Engineer: The target is a type II toxin-antitoxin system RelE/ParE family toxin from the Bacteroidota/Chlorobiota group: MEYYQEAWDFLMRVDEKTRAKIADNITKASCTLDPKLLKKLTGEVWEFRTLYNSKQYRMLAFWDKRDKEQTLVIATHGFVKKVGKVPQKEIDKTTNIMKEYFNNKK

The starting nanobody, numbered sequentially along its chain, is: DVQLVESGGGVVQPGGSLRLSCVASGYTLKDLRVGWYRQAPGKEREKVAHIDFLGNTGYADSAKGRFTISRDESKNTVYLQMNSLRPEDTAAYYCRAGEGIGSPSYWGQGTLVTVSS

Here is the predicted structure of the unmutated complex.
């Protein structure tokens, strides 16, 4: 799993217990398809989901499947979700990062 | 500025073991993704192993089962334990550290590992 700088910044800003819960849930989601932990939003954009201390944490991501032996998960950024759906601006941010990622052959 | 210094390289016989160290100054390695890379003469530099800021590890197929990456936070050091060494492991080994994609990465100067009978 790879992290863009904004995703790293987000995880460093939350406290250690919250970071550990988010990390644990990301690991669980890689082993199972549980919609409480990982959900497709649109196109190639996915969200990792964590409910902790009454806050809804989200990490948006996309997949790099070009290597048949190893699928990479690329986390772009994180936020605390308000009531309602994930704002379109967050989905657009991940989509733009994904387009740039595949164009640059990181 | 982050500075990385590798050590622990040397000459060993096939089947031997070495432990490489990457010591950082100017930043806490616990908060970084740290990787070991190697480059044999005439070949491209390749990733060997990594440990991320959450503690998750990954290995190249050539290293799985023989090499172990670990971190000692008290010494601000990342290790690569190399067991069952083979001649094809002969290379310069480099430590790389960085926060996330889109930020600078830092490289050490490298340490030489030679595996020969």
């Amino acid at each position: 799993m790879e992290y863009y700088q904004e995703a790293w910044d987000f995880l460093m800003r939350v406290d250690e217990k919250t970071r550990a819960k988010i990390a644990d849930n990301i690991t669980k989601a890689s082993c199972t398809l549980d919609p409480k932990l990982l959900k497709k939003l649109t196109g190639e954009v996915w969200e990792f989901r964590t409910l902790y201390n009454s806050k809804q944490y989200r990490m948006l991501a996309f997949w790099d499947k070009r290597d048949k032996e190893q699928t990479l998960v690329i986390a772009t950024h994180g936020f605390v979700k308000k009531v309602g759906k994930v704002p379109q601006k967050e989905i657009d941010k991940t989509t733009n990062i994904m387009k740039e990622y595949f164009n640059n052959k990181k | 500025d982050v500075q990385l210094v590798e050590s622990g390289g040397g000459v060993v016989q096939p089947g031997g073991s070495l432990r490489l160290s990457c010591v950082a100054s100017g930043y806490t390695l616990k908060d970084l993704r740290v990787g070991w890379y190697r480059q044999a003469p005439g070949k491209e530099r390749e990733k060997v192993a990594h440990i991320d800021f959450l503690g998750n590890t990954g290995y190249a197929d050539s290293a799985k089962g023989r090499f172990t990456i670990s971190r000692d936070e008290s010494k601000n050091t990342v290790y690569l334990q190399m067991n069952s060494l083979r001649p094809e492991d002969t290379a310069a080994y480099y430590c790389r550290a960085g926060e996330g994609i889109g930020s600078p990465s830092y490289w050490g100067q490298g340490t030489l590992v030679t595996v020969s009978s």

Analyst: All structures and binding outcomes here are computed, not measured.

Engineer: Does Asp31Leu + Gly98Tyr + Glu99Lys + Gly100Tyr improve the fit to the target?

Analyst: Yes, predicted binding improves. In CDR3, Tyr98 adds a hydrogen bond to target Glu2, and Tyr100 lies against target Tyr4, Gln5 and Trp8. Lys99 and CDR1's Leu31 still touch target Trp8. The added aromatic surface may outweigh the loss of CDR3's hydrogen bonds to Gln5, though no replacement is isolated. This becomes the current lead.

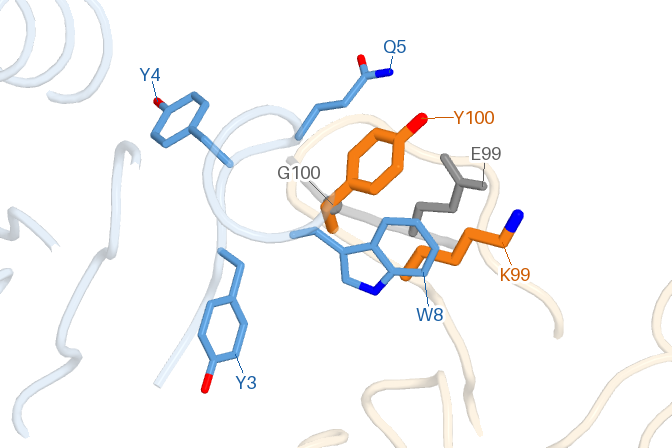
Gly100Tyr and Glu99Lys near target Tyr4, Gln5 and Trp8, with old side chains gray, new ones orange and target residues blue. The close-ups each come from a single predicted structure, whose polar contacts are dashed; the discussion ignores those that don't recur across predictions.

Engineer: Assume Arg33Lys is introduced. Is binding predicted to drop?

Analyst: No, it's predicted to stay about level. This CDR1 position trades a hydrogen bond to target Met1's backbone for a salt bridge with target Glu2. Either positive side chain seems suitable, and Arg33 stays.

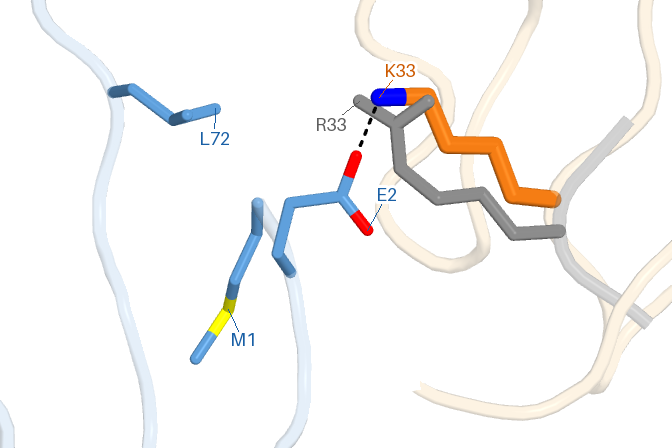
Arg33Lys beside target Met1, Glu2 and Leu72.

Engineer: Is Asn56Gly + Lys99Asp + Tyr100Trp + Ile101Phe a help, a hindrance, or neither?

Analyst: A major predicted hindrance, with no reliable binding arrangement emerging. The variant removes CDR2's hydrogen bond from Asn56 to target Thr27 and alters the CDR3 stretch covering target Glu2 to Gln5 and Trp8. Larger rings might crowd that surface, but the blame can't be divided.

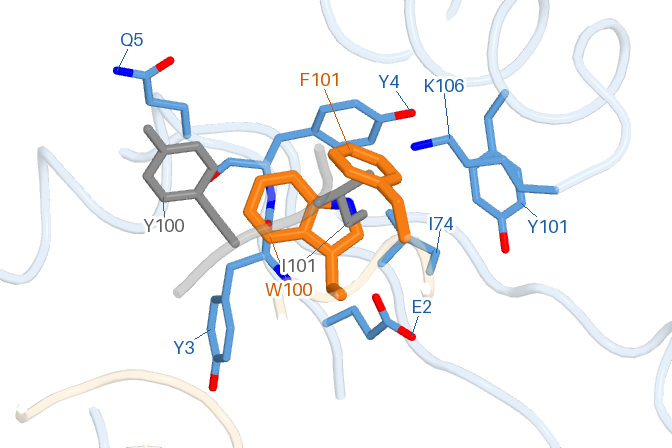
Tyr100Trp and Ile101Phe, laid onto the earlier design's pose, near target Glu2, Tyr3, Tyr4 and Gln5.

Engineer: My colleague thinks Leu54Trp binds more poorly than the current lead. Is that true?

Analyst: Yes, the prediction agrees. Leu54 in CDR2 nestles against target Tyr3, Arg19 and Ala23, whereas tryptophan lies elsewhere, by target Met1, Ile26, Phe48 and Trp63. Binder Leu31 loses target Met12, and binder Phe53 loses Tyr3, suggesting that the bulky ring displaces useful packing.

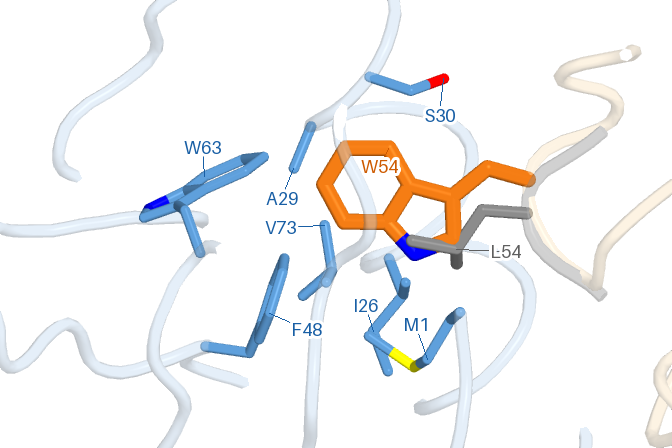
Leu54Trp near target Met1, Ile26, Phe48 and Trp63, with the old binder laid onto the new pose.

Engineer: Is Tyr27Leu + Phe53Tyr + Leu54Phe + Tyr98Leu enhancing, neutral or detrimental for affinity?

Analyst: Strongly detrimental, as modelled. Binder positions 53 and 54 both leave target Tyr3 and now share Ala23. Leu98 can't keep the hydrogen bond to target Glu2, and CDR1's Leu27 loses a faint touch on target Trp8. Any of these could contribute.

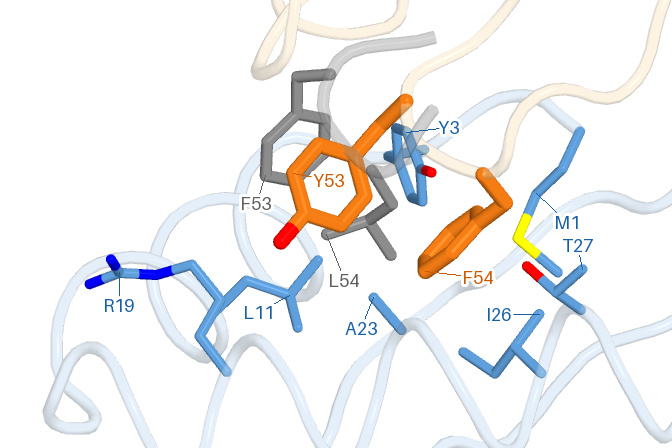
Leu54Phe and Phe53Tyr near target Met1, Tyr3, Ala23 and Ile26.

Engineer: Does Thr28Asp + Lys30Arg + Gly58Tyr + Tyr100Gly improve complementarity?

Analyst: No, predicted binding worsens sharply, and the binder can't be placed with confidence. Binder positions 28, 30 and 58 have little or no target contact in the current lead. Stripping Tyr100's ring from target Tyr4, Gln5 and Trp8 is therefore a plausible but unproven cause.

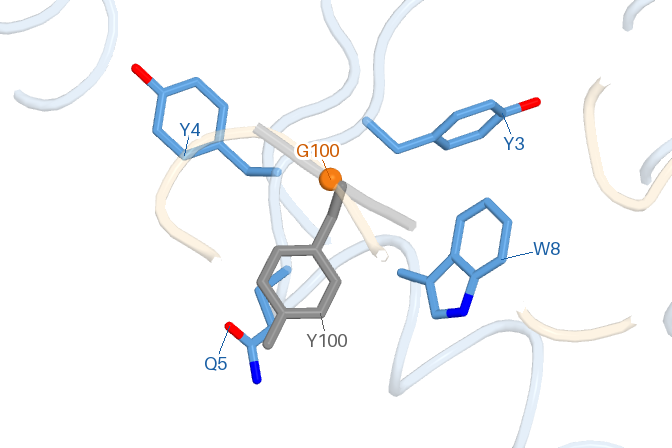
Tyr100Gly beside target Tyr4, Gln5 and Trp8.

Engineer: With Lys99Glu, is binding predicted to drop?

Analyst: Yes, it's predicted to drop. Glutamate still meets target Trp8, but binder Leu31 loses target Met12 and binder Tyr100 loses target Tyr4. Reversing the charge may unsettle the surrounding contacts.

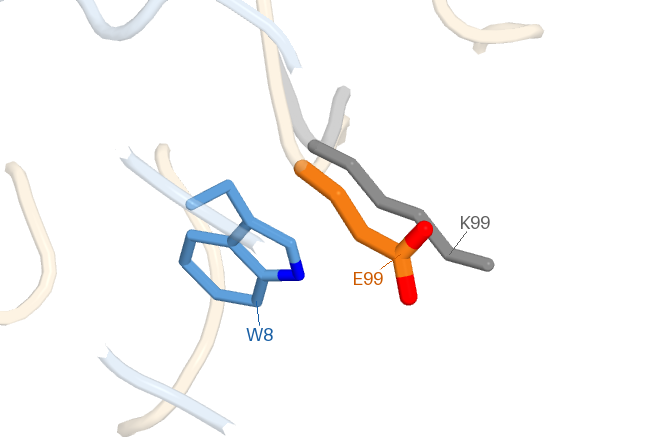
Lys99Glu beside target Trp8.

Engineer: What's your verdict on Lys99Met?

Analyst: A predicted hindrance. Methionine keeps the contact with target Trp8, and binder Leu31 even adds packing there, so the contacts don't explain it. Since both acidic and neutral replacements fare worse, lysine's positive charge may matter.

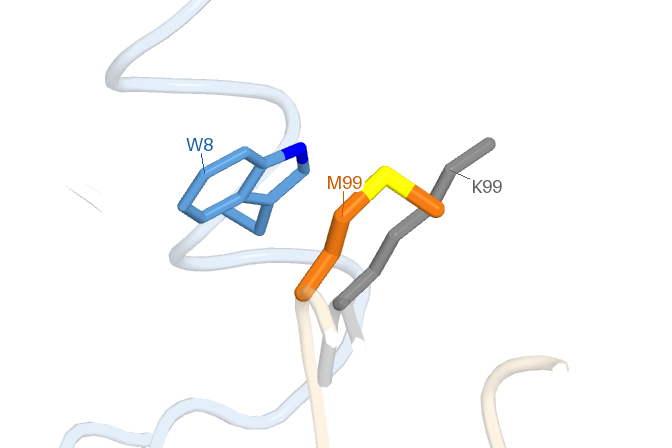
Lys99Met beside target Trp8.

Engineer: Is my colleague right that Arg33Leu + Asn56Trp + Lys99Tyr + Gly102Ala binds more poorly?

Analyst: Yes, according to the prediction. Trp56 keeps the hydrogen bond to target Thr27 and adds contact with target Met1, Ile26, Ser30 and Val73, while Ala102 makes no steady contact. However, Leu33 loses the hydrogen bond to Met1, and the positive charges beside target Glu2 and Trp8 disappear, which may outweigh the gains.

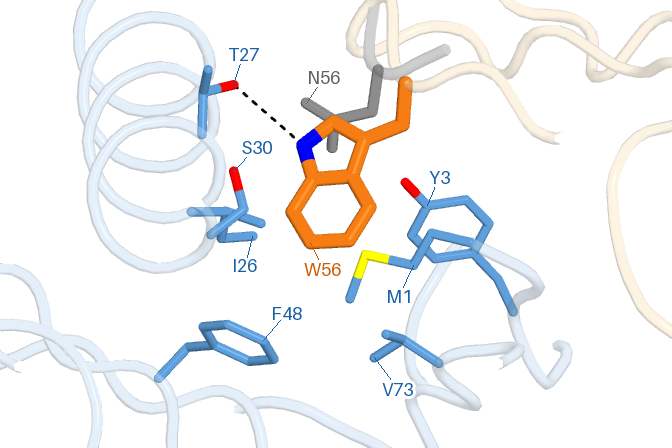
Asn56Trp near target Met1, Ile26, Thr27, Ser30 and Val73.

Engineer: How would you classify Tyr100Thr?

Analyst: Detrimental, as computed. Threonine still touches target Tyr4, Gln5 and Trp8, and adds a hydrogen bond to Gln5. I infer that a broad ring covers this patch better than a small polar side chain.

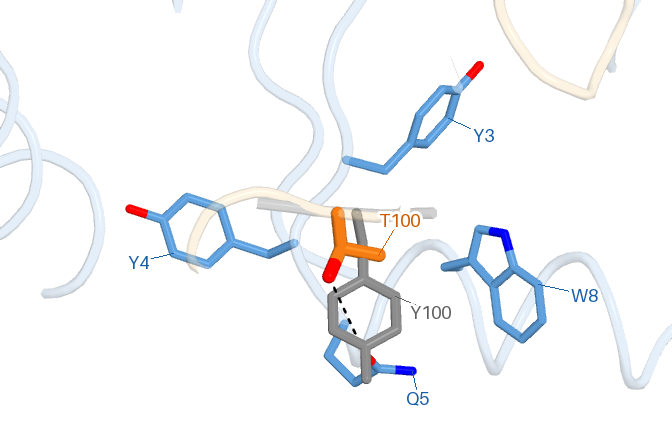
Tyr100Thr beside target Tyr4, Gln5 and Trp8.

Engineer: Does Lys30Tyr + Phe53Val + Leu54Met + Tyr98Asn improve the fit?

Analyst: No, predicted binding is far worse. The binder shifts: Tyr30 meets target Ala20 and Ala23, Val53 keeps target Tyr3, and Met54 moves toward target Ile26 and Phe48. Asn98 loses the hydrogen bond to target Glu2. With so much rearranged, no single replacement can be blamed.

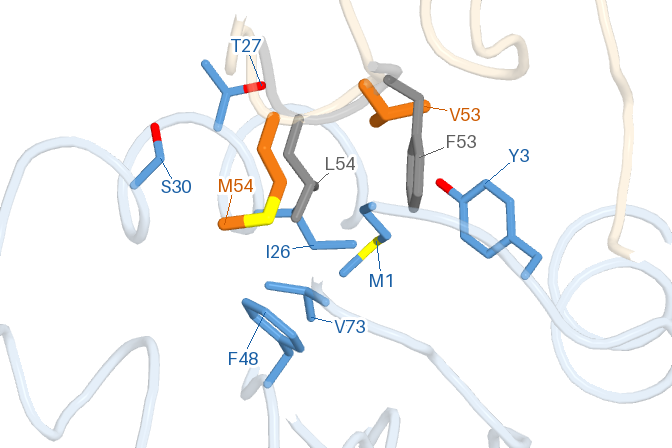
Leu54Met and Phe53Val near target Tyr3, Ile26, Thr27 and Phe48, with the old binder laid onto the new pose.

Engineer: Suppose Asn56Ile is introduced. Is binding predicted to drop?

Analyst: No, it's predicted to rise. The hydrogen bond to target Thr27 gives way to nonpolar contact with target Ile26, and binder Tyr100 gains a hydrogen bond to target Gln5. A hydrophobic side chain seems to suit this part of the helix. This is now the current lead.

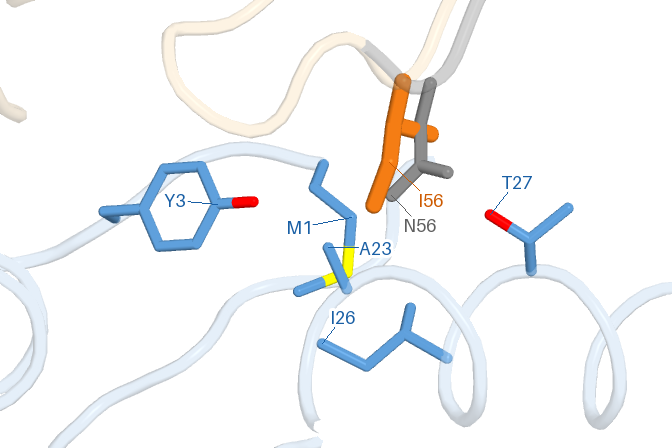
Asn56Ile near target Ile26 and Thr27.

Engineer: Is Phe53Val alone a help, a hindrance, or neither?

Analyst: A predicted help, and it is carried forward. Valine keeps target Tyr3 but gives up Trp8, Leu11 and Met12, while binder Asp52 gains a hydrogen bond to target Met1's backbone. The smaller side chain may let CDR2 settle better, a benefit not apparent in the earlier combination.

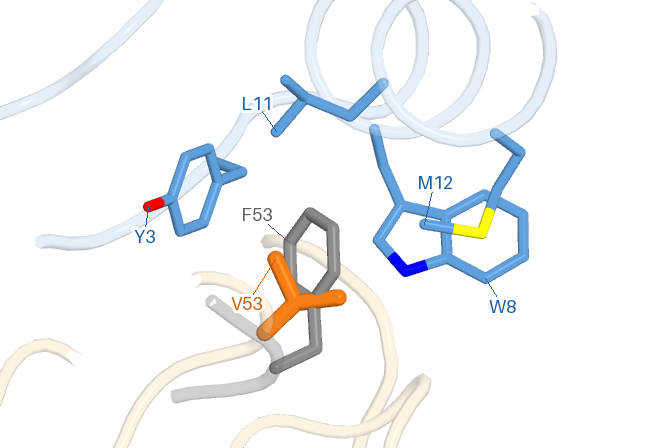
Phe53Val near target Tyr3, Trp8, Leu11 and Met12.

Engineer: My colleague expects Thr57Ile to bind more poorly. Do you agree?

Analyst: No, predicted binding is comparable. Neither side chain at this CDR2 position steadily touches the target, which probably explains it. Thr57 stays.

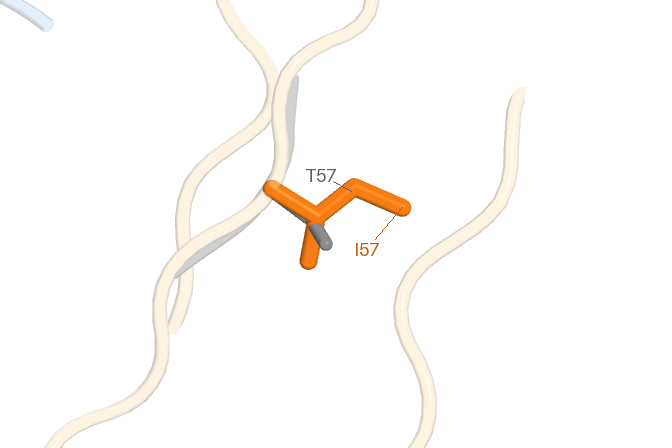
Thr57Ile, with no target residue close enough to be drawn.

Engineer: How would you classify Leu31Met + Arg33His + Leu54Met + Tyr98Ala?

Analyst: Detrimental in the prediction. Met31 additionally reaches target Arg19, and Met54 adds target Ile22. But His33 only grazes target Met1 and Glu2, and Ala98 loses the hydrogen bond to Glu2. The extra packing may not repay those polar losses.

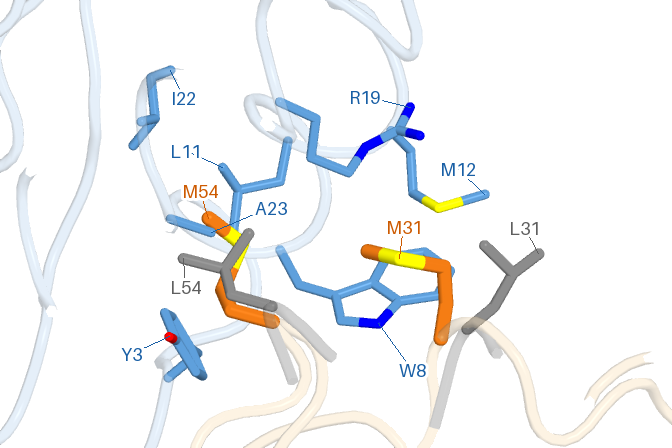
Leu54Met and Leu31Met near target Tyr3, Met12, Arg19 and Ile22.

Engineer: Does Thr28Asp + Leu32Ala + Tyr98His + Ser105Glu improve complementarity?

Analyst: Yes, predicted binding improves, and all four are kept. His98 preserves the hydrogen bond to target Glu2, while the other positions have no steady target contact before or after. Binder Lys30 even loses a salt bridge with target Glu16, so the contacts don't explain the gain.

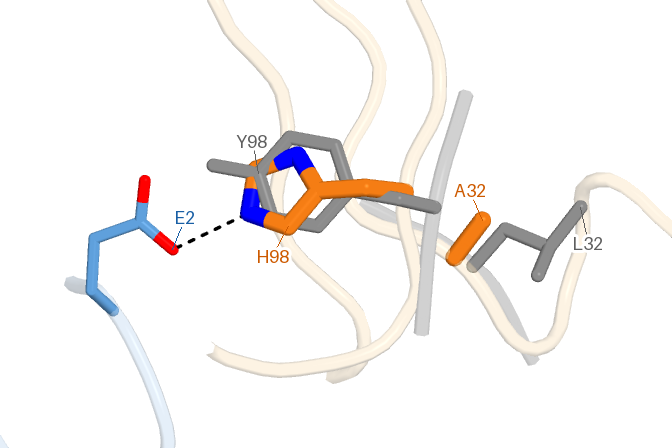
Tyr98His and Leu32Ala, shown with target Glu2.

Engineer: Assume Asp28Ala + Val53Phe + Thr57Ile + Lys99Glu is introduced. Is binding predicted to drop?

Analyst: Yes, a drop is predicted. Phe53 regains target Trp8, Leu11 and Met12, Glu99 still touches Trp8, and Ala28 and Ile57 make no steady contact. Phe53 and Glu99 each fare worse in the earlier single comparisons, making them the likelier causes.

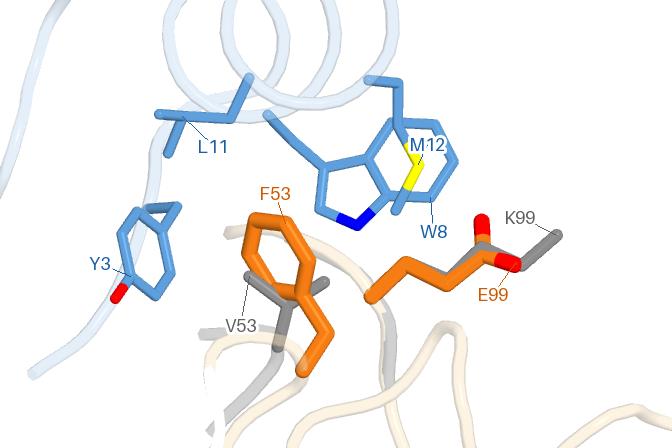
Val53Phe and Lys99Glu near target Tyr3, Trp8, Leu11 and Met12.

Engineer: Which design is best overall?

Analyst: The current lead, which is predicted to bind far better than the start and has a confidently modelled interface. It carries Thr28Asp + Asp31Leu + Leu32Ala + Phe53Val + Asn56Ile + Gly98His + Glu99Lys + Gly100Tyr + Ser105Glu: DVQLVESGGGVVQPGGSLRLSCVASGYDLKLARVGWYRQAPGKEREKVAHIDVLGITGYADSAKGRFTISRDESKNTVYLQMNSLRPEDTAAYYCRAHKYIGSPEYWGQGTLVTVSS

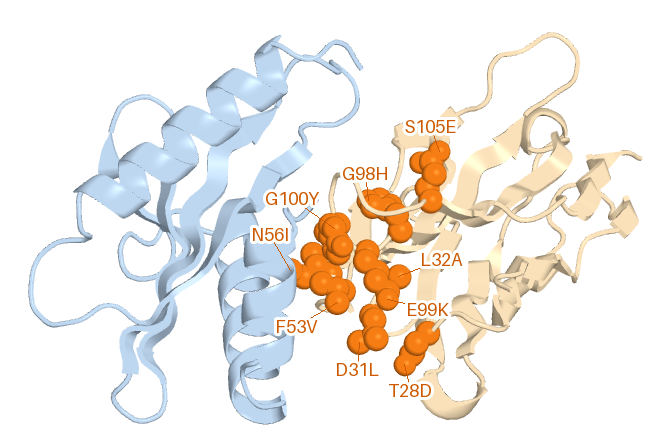
The whole final complex, with the target pale blue, the binder pale orange and side chains differing from the start as orange spheres.

Engineer: What does this target want from a binder?

Analyst: The predictions favor a close grip on its N-terminal residues and nearby helices. Target Glu2 suits a positive side chain at binder position 33 and a hydrogen-bond donor, histidine or tyrosine, at 98. Around target Tyr4, Gln5 and Trp8, they favor tyrosine at 100 and lysine at 99. Binder Ile101 pairs its backbone with target Tyr3, and binder Leu31 bridges target Trp8 and Met12.

In CDR2, they favor modest aliphatic side chains: Val53 alongside Asp52 at target Tyr3, Leu54 among target Tyr3, Leu11, Arg19 and Ala23, and Ile56 against target Ile26. They argue against bulky rings at 53 or 54, glutamate or methionine at 99, a small residue at 100 and, less certainly, removing Glu2's polar partners. More contacts alone don't ensure better predicted binding.